# Mutating a minibinder against a flagellar FlaF family protein

The target is a flagellar FlaF family protein from Haematospirillum.

Target sequence: MSARTLSETCEGEALALFLVSDAISLAEEKGDQALMDAAIEKNLDIWLTVKAHCITGSTIFPQHIRNNLMALADYVSRETALIMQGNGGNRSRSLAAINLQIAEGLLESVRNSEVSNDNALENSEKEMHGTLEDSAVH

Starting minibinder: MELLEMYRRQMERTGEPLSQDEMELLALYFAAQGDEELLRIAEEAIAEGTPEARAEAFERIEEVARRRSQ

Computed backbone of the complex, before any changes:
């Protein structure tokens, strides 16, 4: 069994979010439905892993950040279901944007974890919180 | 690209090749880029399904990326 530190796990999540965000954006730009379906399915898998780590405390983050990441994972799950039902449009762009913001925050937090600096992710979280409120239409 | 450098550092710290899931993620990324050369390398490793194949594939991917930046 390979042993990863919590910081390495967080970094791996950030890398995965970056890669899948680019895949979503390119699939949307090309109108490639098979690629879009593969990308949003992989995106959901990554977010469910992030949520699981938040639930179990297998993360470098304090509880308030974990709560917001879990709420985002729930949002991603709901948006993924809508995209799969044929209601894609701007939803895929929103998922890609959220991934980029969170991945950048995760990487900055990993770099600064030894000084307990969570400000980078909190800033991304605040922007996401506003996005969730704006996206709560109907 | 910076993501390849980060994966390389990860492998050096863990002593393990990229996982099958991580190689599949790279294949998705290369498919999205339309990069048939890198995609084919990743797909070969995924098909073999061994850690040794994934290690060799990652080295080849790195070499191709490095060659292109020259």
């Amino acid at each position: 069994m390979s042993a990863r530190t919590l910081s390495e796990t967080c970094e791996g999540e950030a890398l995965a979010l970056f890669l899948v965000s680019d895949a979503i954006s390119l699939a949307e730009e090309k109108g490639d439905q098979a690629l879009m379906d593969a990308a949003i399915e992989k995106n959901l898998d990554i977010w469910l892993t992030v949520k699981a780590h938040c639930i179990t405390g297998s993360t470098i983050f304090p509880q308030h950040i974990r709560n917001n990441l879990m709420a985002l994972a729930d949002y991603v799950s709901r948006e993924t279901a809508l995209i799969m039902q044929g209601n894609g449009g701007n939803r895929s762009r929103s998922l890609a944007a959220i991934n980029l913001q969170i991945a950048e925050g995760l990487l900055e937090s990993v770099r600064n974890s030894e000084v307990s600096n969570d400000n980078a992710l909190e800033n991304s979280e605040k922007e996401m919180h506003g996005t969730l409120e704006d996206s709560a239409v109907h | 690209m910076e993501l390849l450098e980060m994966y390389r550092r990860q492998m050096e710290r863990t002593g393990e090749p990229l996982s099958q899931d991580e190689m599949e993620l790279l294949a998705l990324y290369f498919a999205a880029q339309g990069d048939e050369e890198l995609l084919r390398i990743a797909e070969e490793a995924i098909a073999e399904g061994t850690p040794e194949a994934r290690a060799e594939a990652f080295e080849r991917i790195e070499e191709v990326a490095r060659r292109r930046s020259q």

The structures and effects described here come from computer prediction, with no binding measured in the lab.

## The polar edges

What does Q10L do in the first helix of the starting binder?

Result: This design is expected to be a much weaker binder, so the starting sequence remains the template, the best design so far and the base for each new mutation. Gln10 only grazes the target's Arg4 and Gly12, yet with leucine the binder has no reliable predicted placement. Such light contacts do not explain so large an effect.

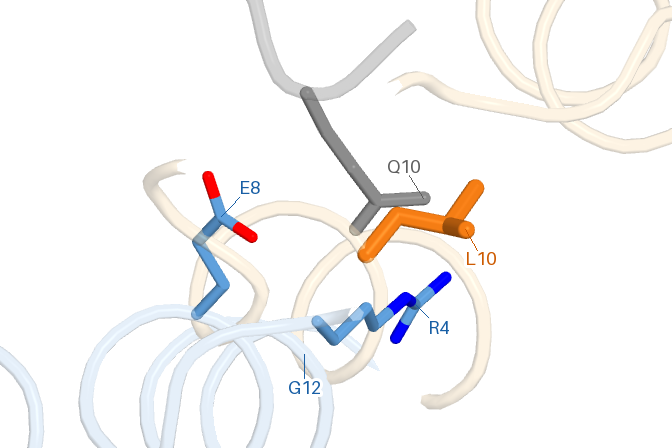
Q10L overlaid on the template's pose near target Arg4, Glu8 and Gly12, with the old side chain gray, the new one orange and target residues blue. Dashes in these pictures mark polar contacts in a single prediction; some don't hold up in repeat predictions, and the text doesn't count them.

What happens when E22Q removes a charge from the second helix?

Result: The mutation is expected to hurt badly. Glu22 forms a salt bridge with the target's Arg4, and the glutamine version yields no trustworthy complex. The two side chains are similar in size, which suggests that the negative charge is what matters.

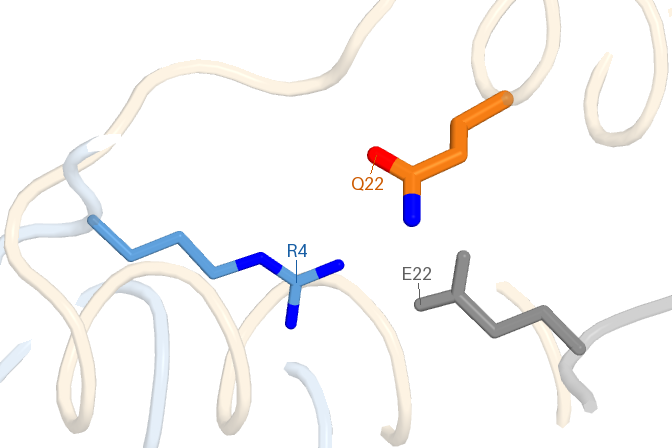
E22Q overlaid on the template's pose beside target Arg4.

How does D21E, which keeps the charge next door, fare?

Result: A far weaker binder is expected. Asp21 just brushes the target's Lys42, and adding one carbon to the side chain leaves the binder's position uncertain. The contacts offer no clear reason.

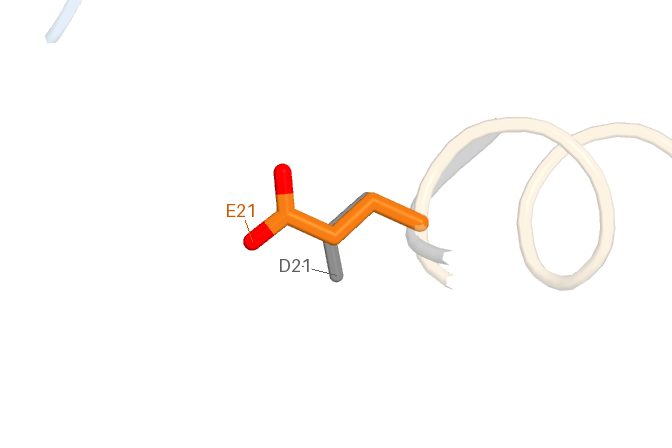
D21E overlaid on the template's pose, with no target residue close enough to draw.

## Along the two helices

What about A32E, toward the end of the second helix?

Result: It is expected to hurt severely, and no convincing complex emerges. Ala32 nestles against the target's Ala23, Leu26 and Leu35, while its backbone hydrogen-bonds to Lys30. Glutamate is probably too large and too charged for this snug, greasy site.

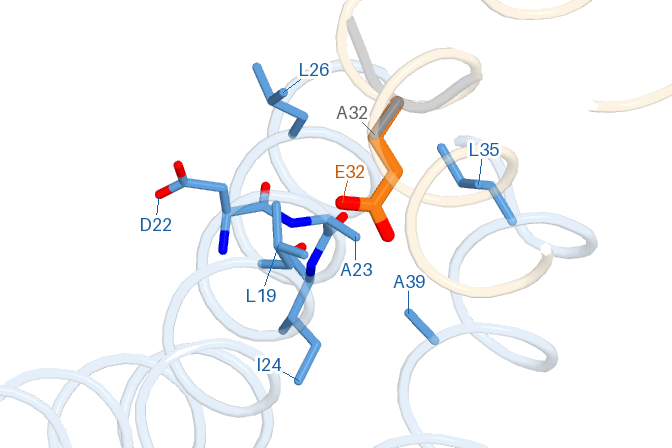
A32E overlaid on the template's pose among target Leu19, Ala23, Leu26 and Leu35.

What does L3S do at the start of the first helix?

Result: The design is expected to bind much more weakly. Leu3 rests on the target's Phe18 and Leu19, whereas the serine variant cannot be placed with confidence. A small, polar side chain likely leaves that hydrophobic surface uncovered.

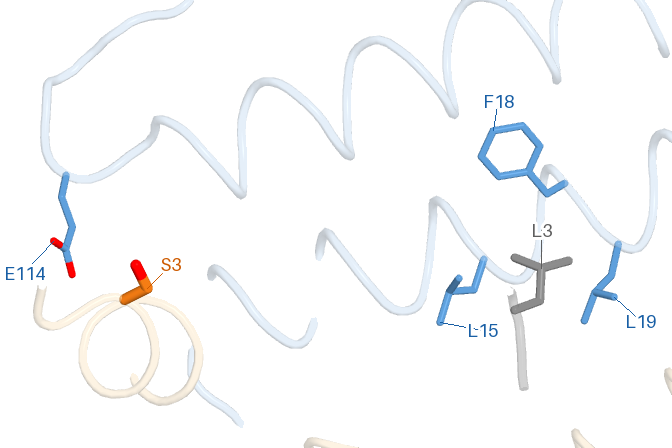
L3S overlaid on the template's pose near target Leu15, Phe18 and Leu19.

How does the binder respond to Q33N in its second helix?

Result: This mutation is expected to hurt a great deal. Gln33 lies against the target's Leu26, and with asparagine the predicted arrangement becomes unreliable. Asparagine keeps the amide but is one carbon shorter and less suited to helices, so lost reach or a frayed helix could be responsible.

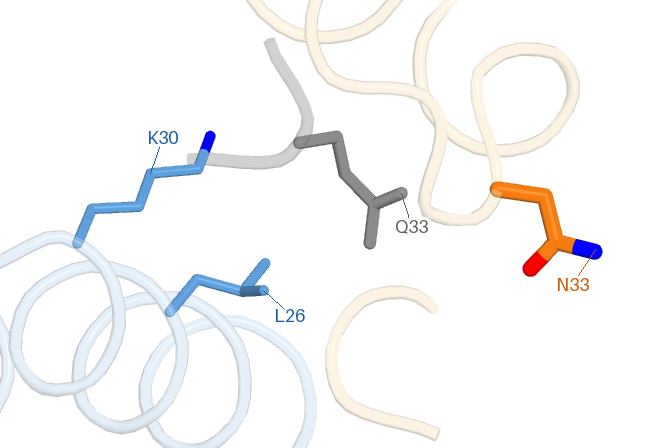
Q33N overlaid on the template's pose beside target Leu26 and Lys30.

What follows from Y7D in the first helix?

Result: A much weaker binder is expected, with no dependable docking. Tyr7 covers the target's Leu15 and Leu19. Aspartate removes the ring and would put a charge against two leucines, a plausibly costly trade because charged groups prefer to stay in water.

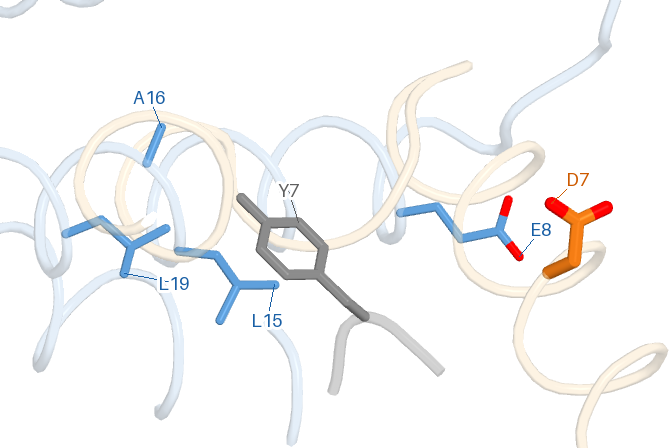
Y7D overlaid on the template's pose near target Leu15, Ala16 and Leu19.

What about R13P, further along that helix?

Result: It is expected to hurt heavily. Arg13 leans on the target's Glu8 and forms salt bridges with both Glu8 and Glu11, while the proline design finds no settled position. Proline removes the positive charge and also disrupts helical hydrogen bonding, and either could account for the loss.

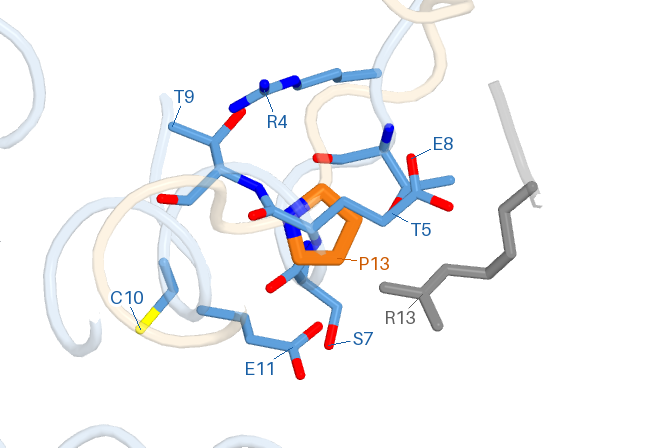
R13P overlaid on the template's pose near target Arg4, Glu8 and Glu11.

## The connecting loop and its flanking helices

Does E16Q, in the loop between the helices, make a difference?

Result: The design is expected to be a far weaker binder. Glu16 makes only glancing contact with the target's Ser2, yet the neutral version gives no credible complex. That contact is too slight to explain the outcome.

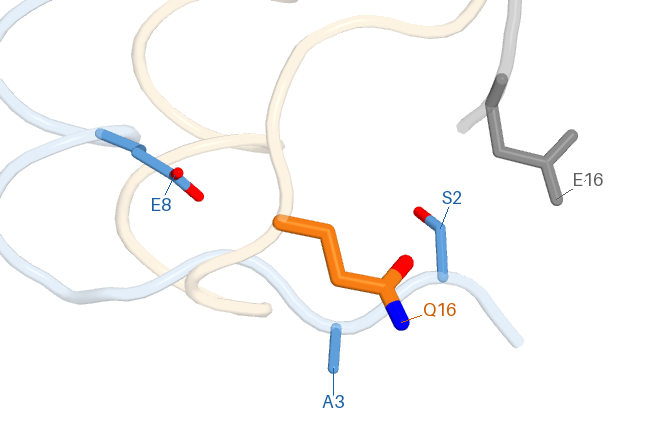
E16Q overlaid on the template's pose near target Ser2, Ala3 and Glu8.

What does L28I, a swap between isomers, do in the second helix?

Result: It is expected to hurt, though less than the earlier mutations. Leu28 reaches the target's Ala23, Ala38, Ala39 and Lys42, but isoleucine keeps only Ala39 and Lys42. The binder's Ala32 also loses target Leu35, although its Leu25 picks up target Val20. Isoleucine branches closer to the backbone and seems to fill this alanine-lined hollow less well.

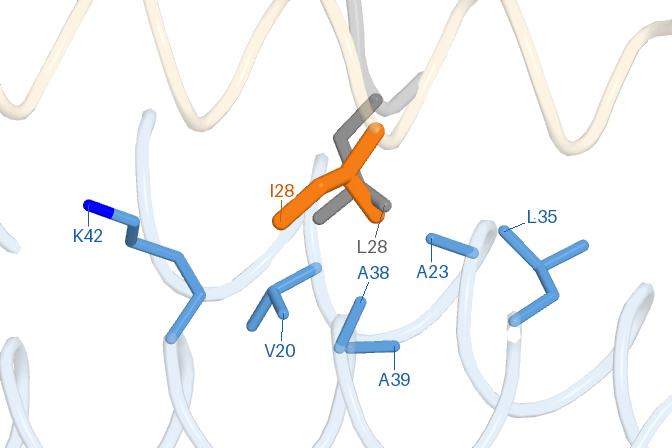
L28I among target Ala23, Ala38, Ala39 and Lys42.

How does T14S fare at the end of the first helix?

Result: This design is expected to be a stronger binder and becomes the template. Thr14 skims the target's Arg4 and Glu8, while serine skims only Glu8, and the binder's Glu16 now sits against target Ser2. Dropping a methyl group may let the neighboring loop settle closer, though the contact changes are modest.

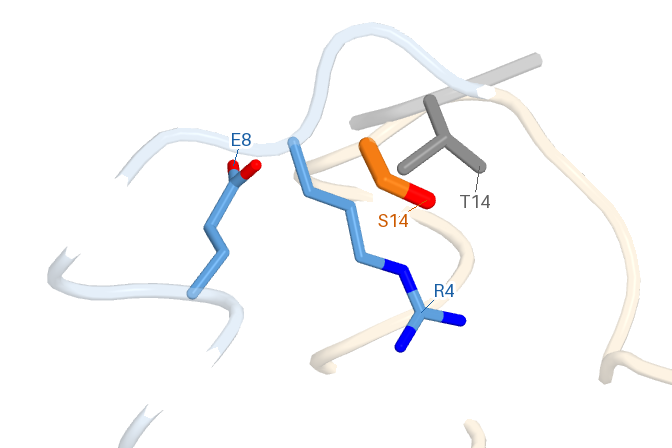
T14S beside target Arg4 and Glu8.

## Around the target's Leu19

With Ser14 in place, what does Y29E do in the second helix?

Result: The mutation is expected to hurt greatly. Tyr29 lies across the target's Leu19 and Asp22, and the glutamate variant has no reliable placement. It probably suffers both from losing the ring over Leu19 and from bringing a negative charge near Asp22.

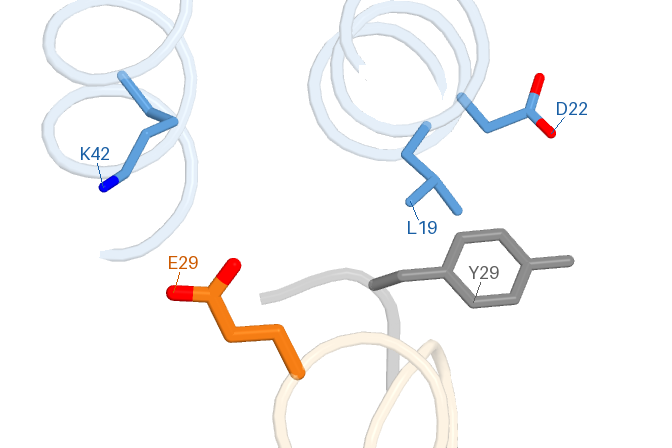
Y29E overlaid on the template's pose near target Leu19, Asp22 and Lys42.

What happens with L3N, back in the first helix?

Result: A much weaker binder is expected, again without a convincing complex. Asparagine is close to leucine in size, but its polar amide is a poor partner for the target's Phe18 and Leu19, which Leu3 covers. Together with the serine result, this suggests that polarity is unwelcome here.

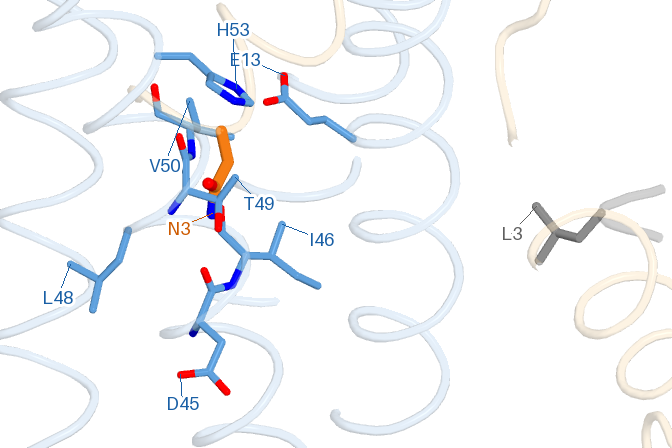
L3N overlaid on the template's pose, with target residues including Ile46, Leu48, Thr49 and Val50.

And L3F at the same position?

Result: It is expected to help greatly, and the new template carries Phe3 and Ser14. Phenylalanine keeps the contact with the target's Leu19 but gives up Phe18. Elsewhere, the binder's Leu25 gains contact with Leu19 as its Leu26 loses it, Glu16 leaves target Ser2, and Glu24 loses a salt bridge to target Lys42. These shifts do not explain the size of the gain, though a broad nonpolar ring may shield Leu19 better.

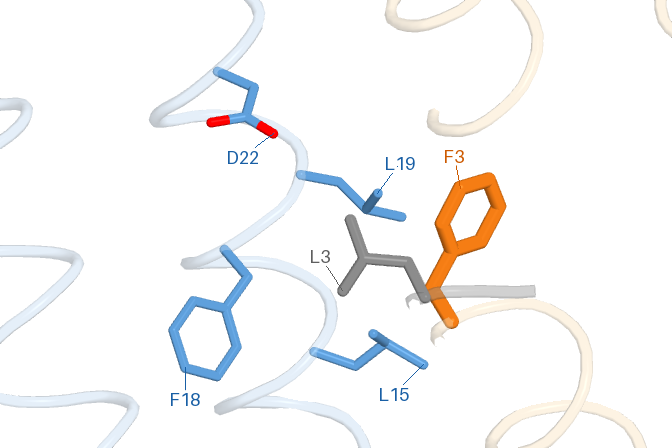
L3F near target Leu15, Phe18, Leu19 and Asp22.

What does F3T do to this template?

Result: The design is expected to be a much weaker binder. Threonine still touches the target's Leu19, as phenylalanine does, so simply reaching that residue appears insufficient. All the variants at position 3 fit a preference for a large hydrophobic side chain.

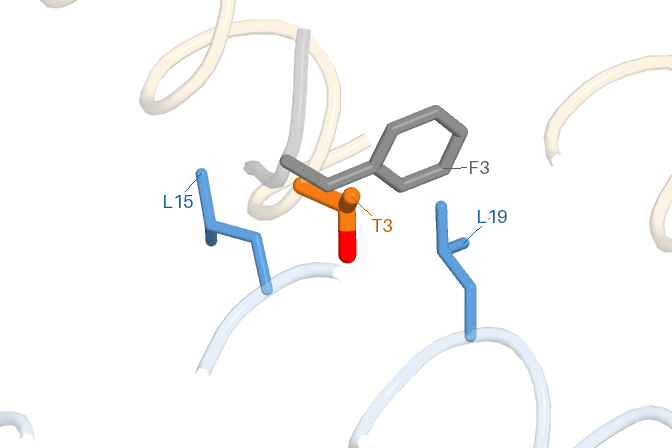
F3T beside target Leu15 and Leu19.

## The inward faces of the helices

How does Q10I fare in the first helix?

Result: The mutation is expected to help, and Ile10 joins Phe3 and Ser14 in the template. By this stage Gln10 rests against the target's Arg4. Isoleucine keeps that contact and adds target Glu11, while the binder's Ser14 also meets Arg4. Isoleucine may fit well against the carbon stems of those charged side chains. Hydrophobicity alone is an unlikely explanation, since leucine fares badly here in the starting sequence, and the difference could lie in shape or in the changed template.

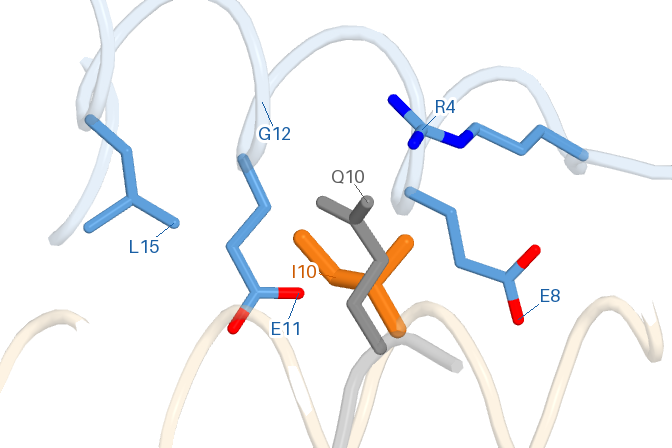
Q10I among target Arg4, Glu8, Glu11, Gly12 and Leu15.

What about M6K, one helical turn away?

Result: A far weaker binder is expected. Met6 contacts the target's Leu15 and Leu107, and with lysine the binder's location is no longer well defined. Lysine is similarly long and flexible, so its charged tip is the likely problem beside these leucines.

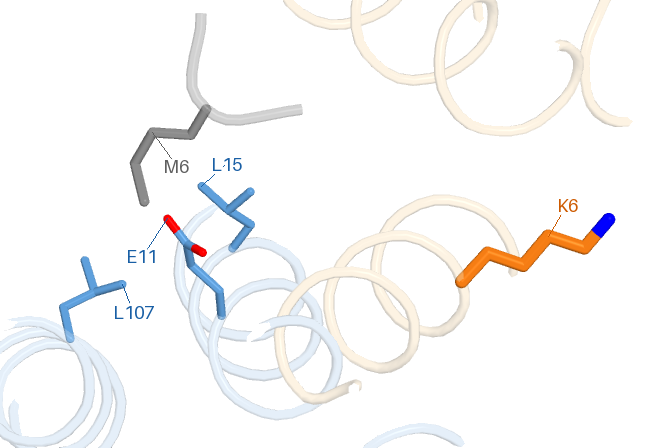
M6K overlaid on the template's pose near target Glu11, Leu15 and Leu107.

What does Y29I do in the second helix?

Result: It is expected to hurt badly. Where Tyr29 meets the target's Leu19 and Asp22, isoleucine meets Asp22 and Ala23. The binder's Arg13 also loses its salt bridge to target Glu8, and its Gln33 loses target Leu26. With both a charged and an aliphatic replacement faring poorly, the reach and flat shape of the tyrosine ring seem important.

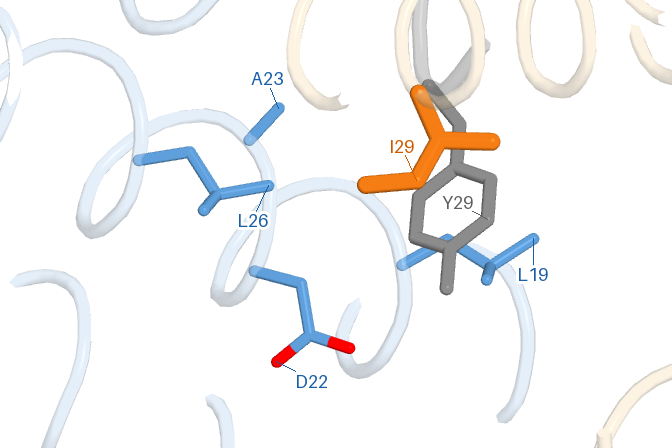
Y29I near target Leu19, Asp22, Ala23 and Leu26.

## What the target wants from a binder

The best design is L3F+Q10I+T14S. It has a confidently predicted interface and is expected to be a much stronger binder than the starting sequence.

Best design: MEFLEMYRRIMERSGEPLSQDEMELLALYFAAQGDEELLRIAEEAIAEGTPEARAEAFERIEEVARRRSQ

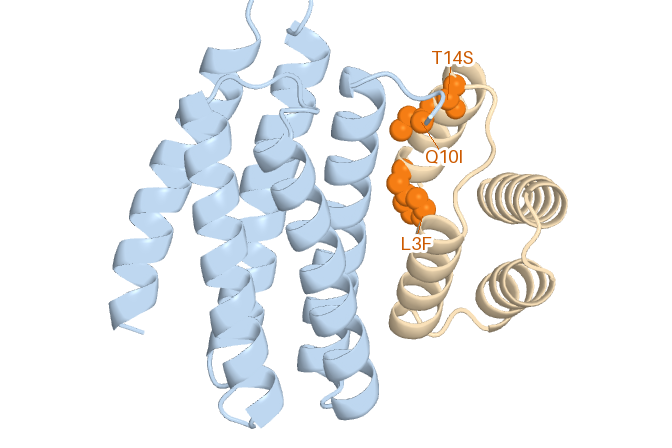
The complete complex, with the target pale blue, the binder pale orange and the side chains changed from the start as orange spheres.

The predictions favor broad nonpolar cover for the target's Leu15 and Leu19. The binder's Phe3, Tyr7, Leu25 and Tyr29 converge on Leu19, while Met6 spans Leu15 and Leu107. Aromatic rings do best among the residues tried at positions 3, 7 and 29, and methionine beats lysine at 6. Further along, the preferred fit is leucine at 28 in the target's alanine-lined hollow, a small alanine at 32, and glutamine at 33 against target Leu26.

At the polar end, the predictions favor complementary charges, with the binder's Arg13 paired to target Glu8 and its Glu22 to target Arg4. Isoleucine at 10 and serine at 14 also sit against Arg4. Glu16 and Asp21 are best retained, even though their contacts do not reveal why.

The changes to avoid, by these predictions, are small polar or charged side chains on the hydrophobic face, proline in the first helix, and loss of the salt bridges. Even conservative swaps deserve caution, since a single carbon or a shifted branch can weaken predicted binding.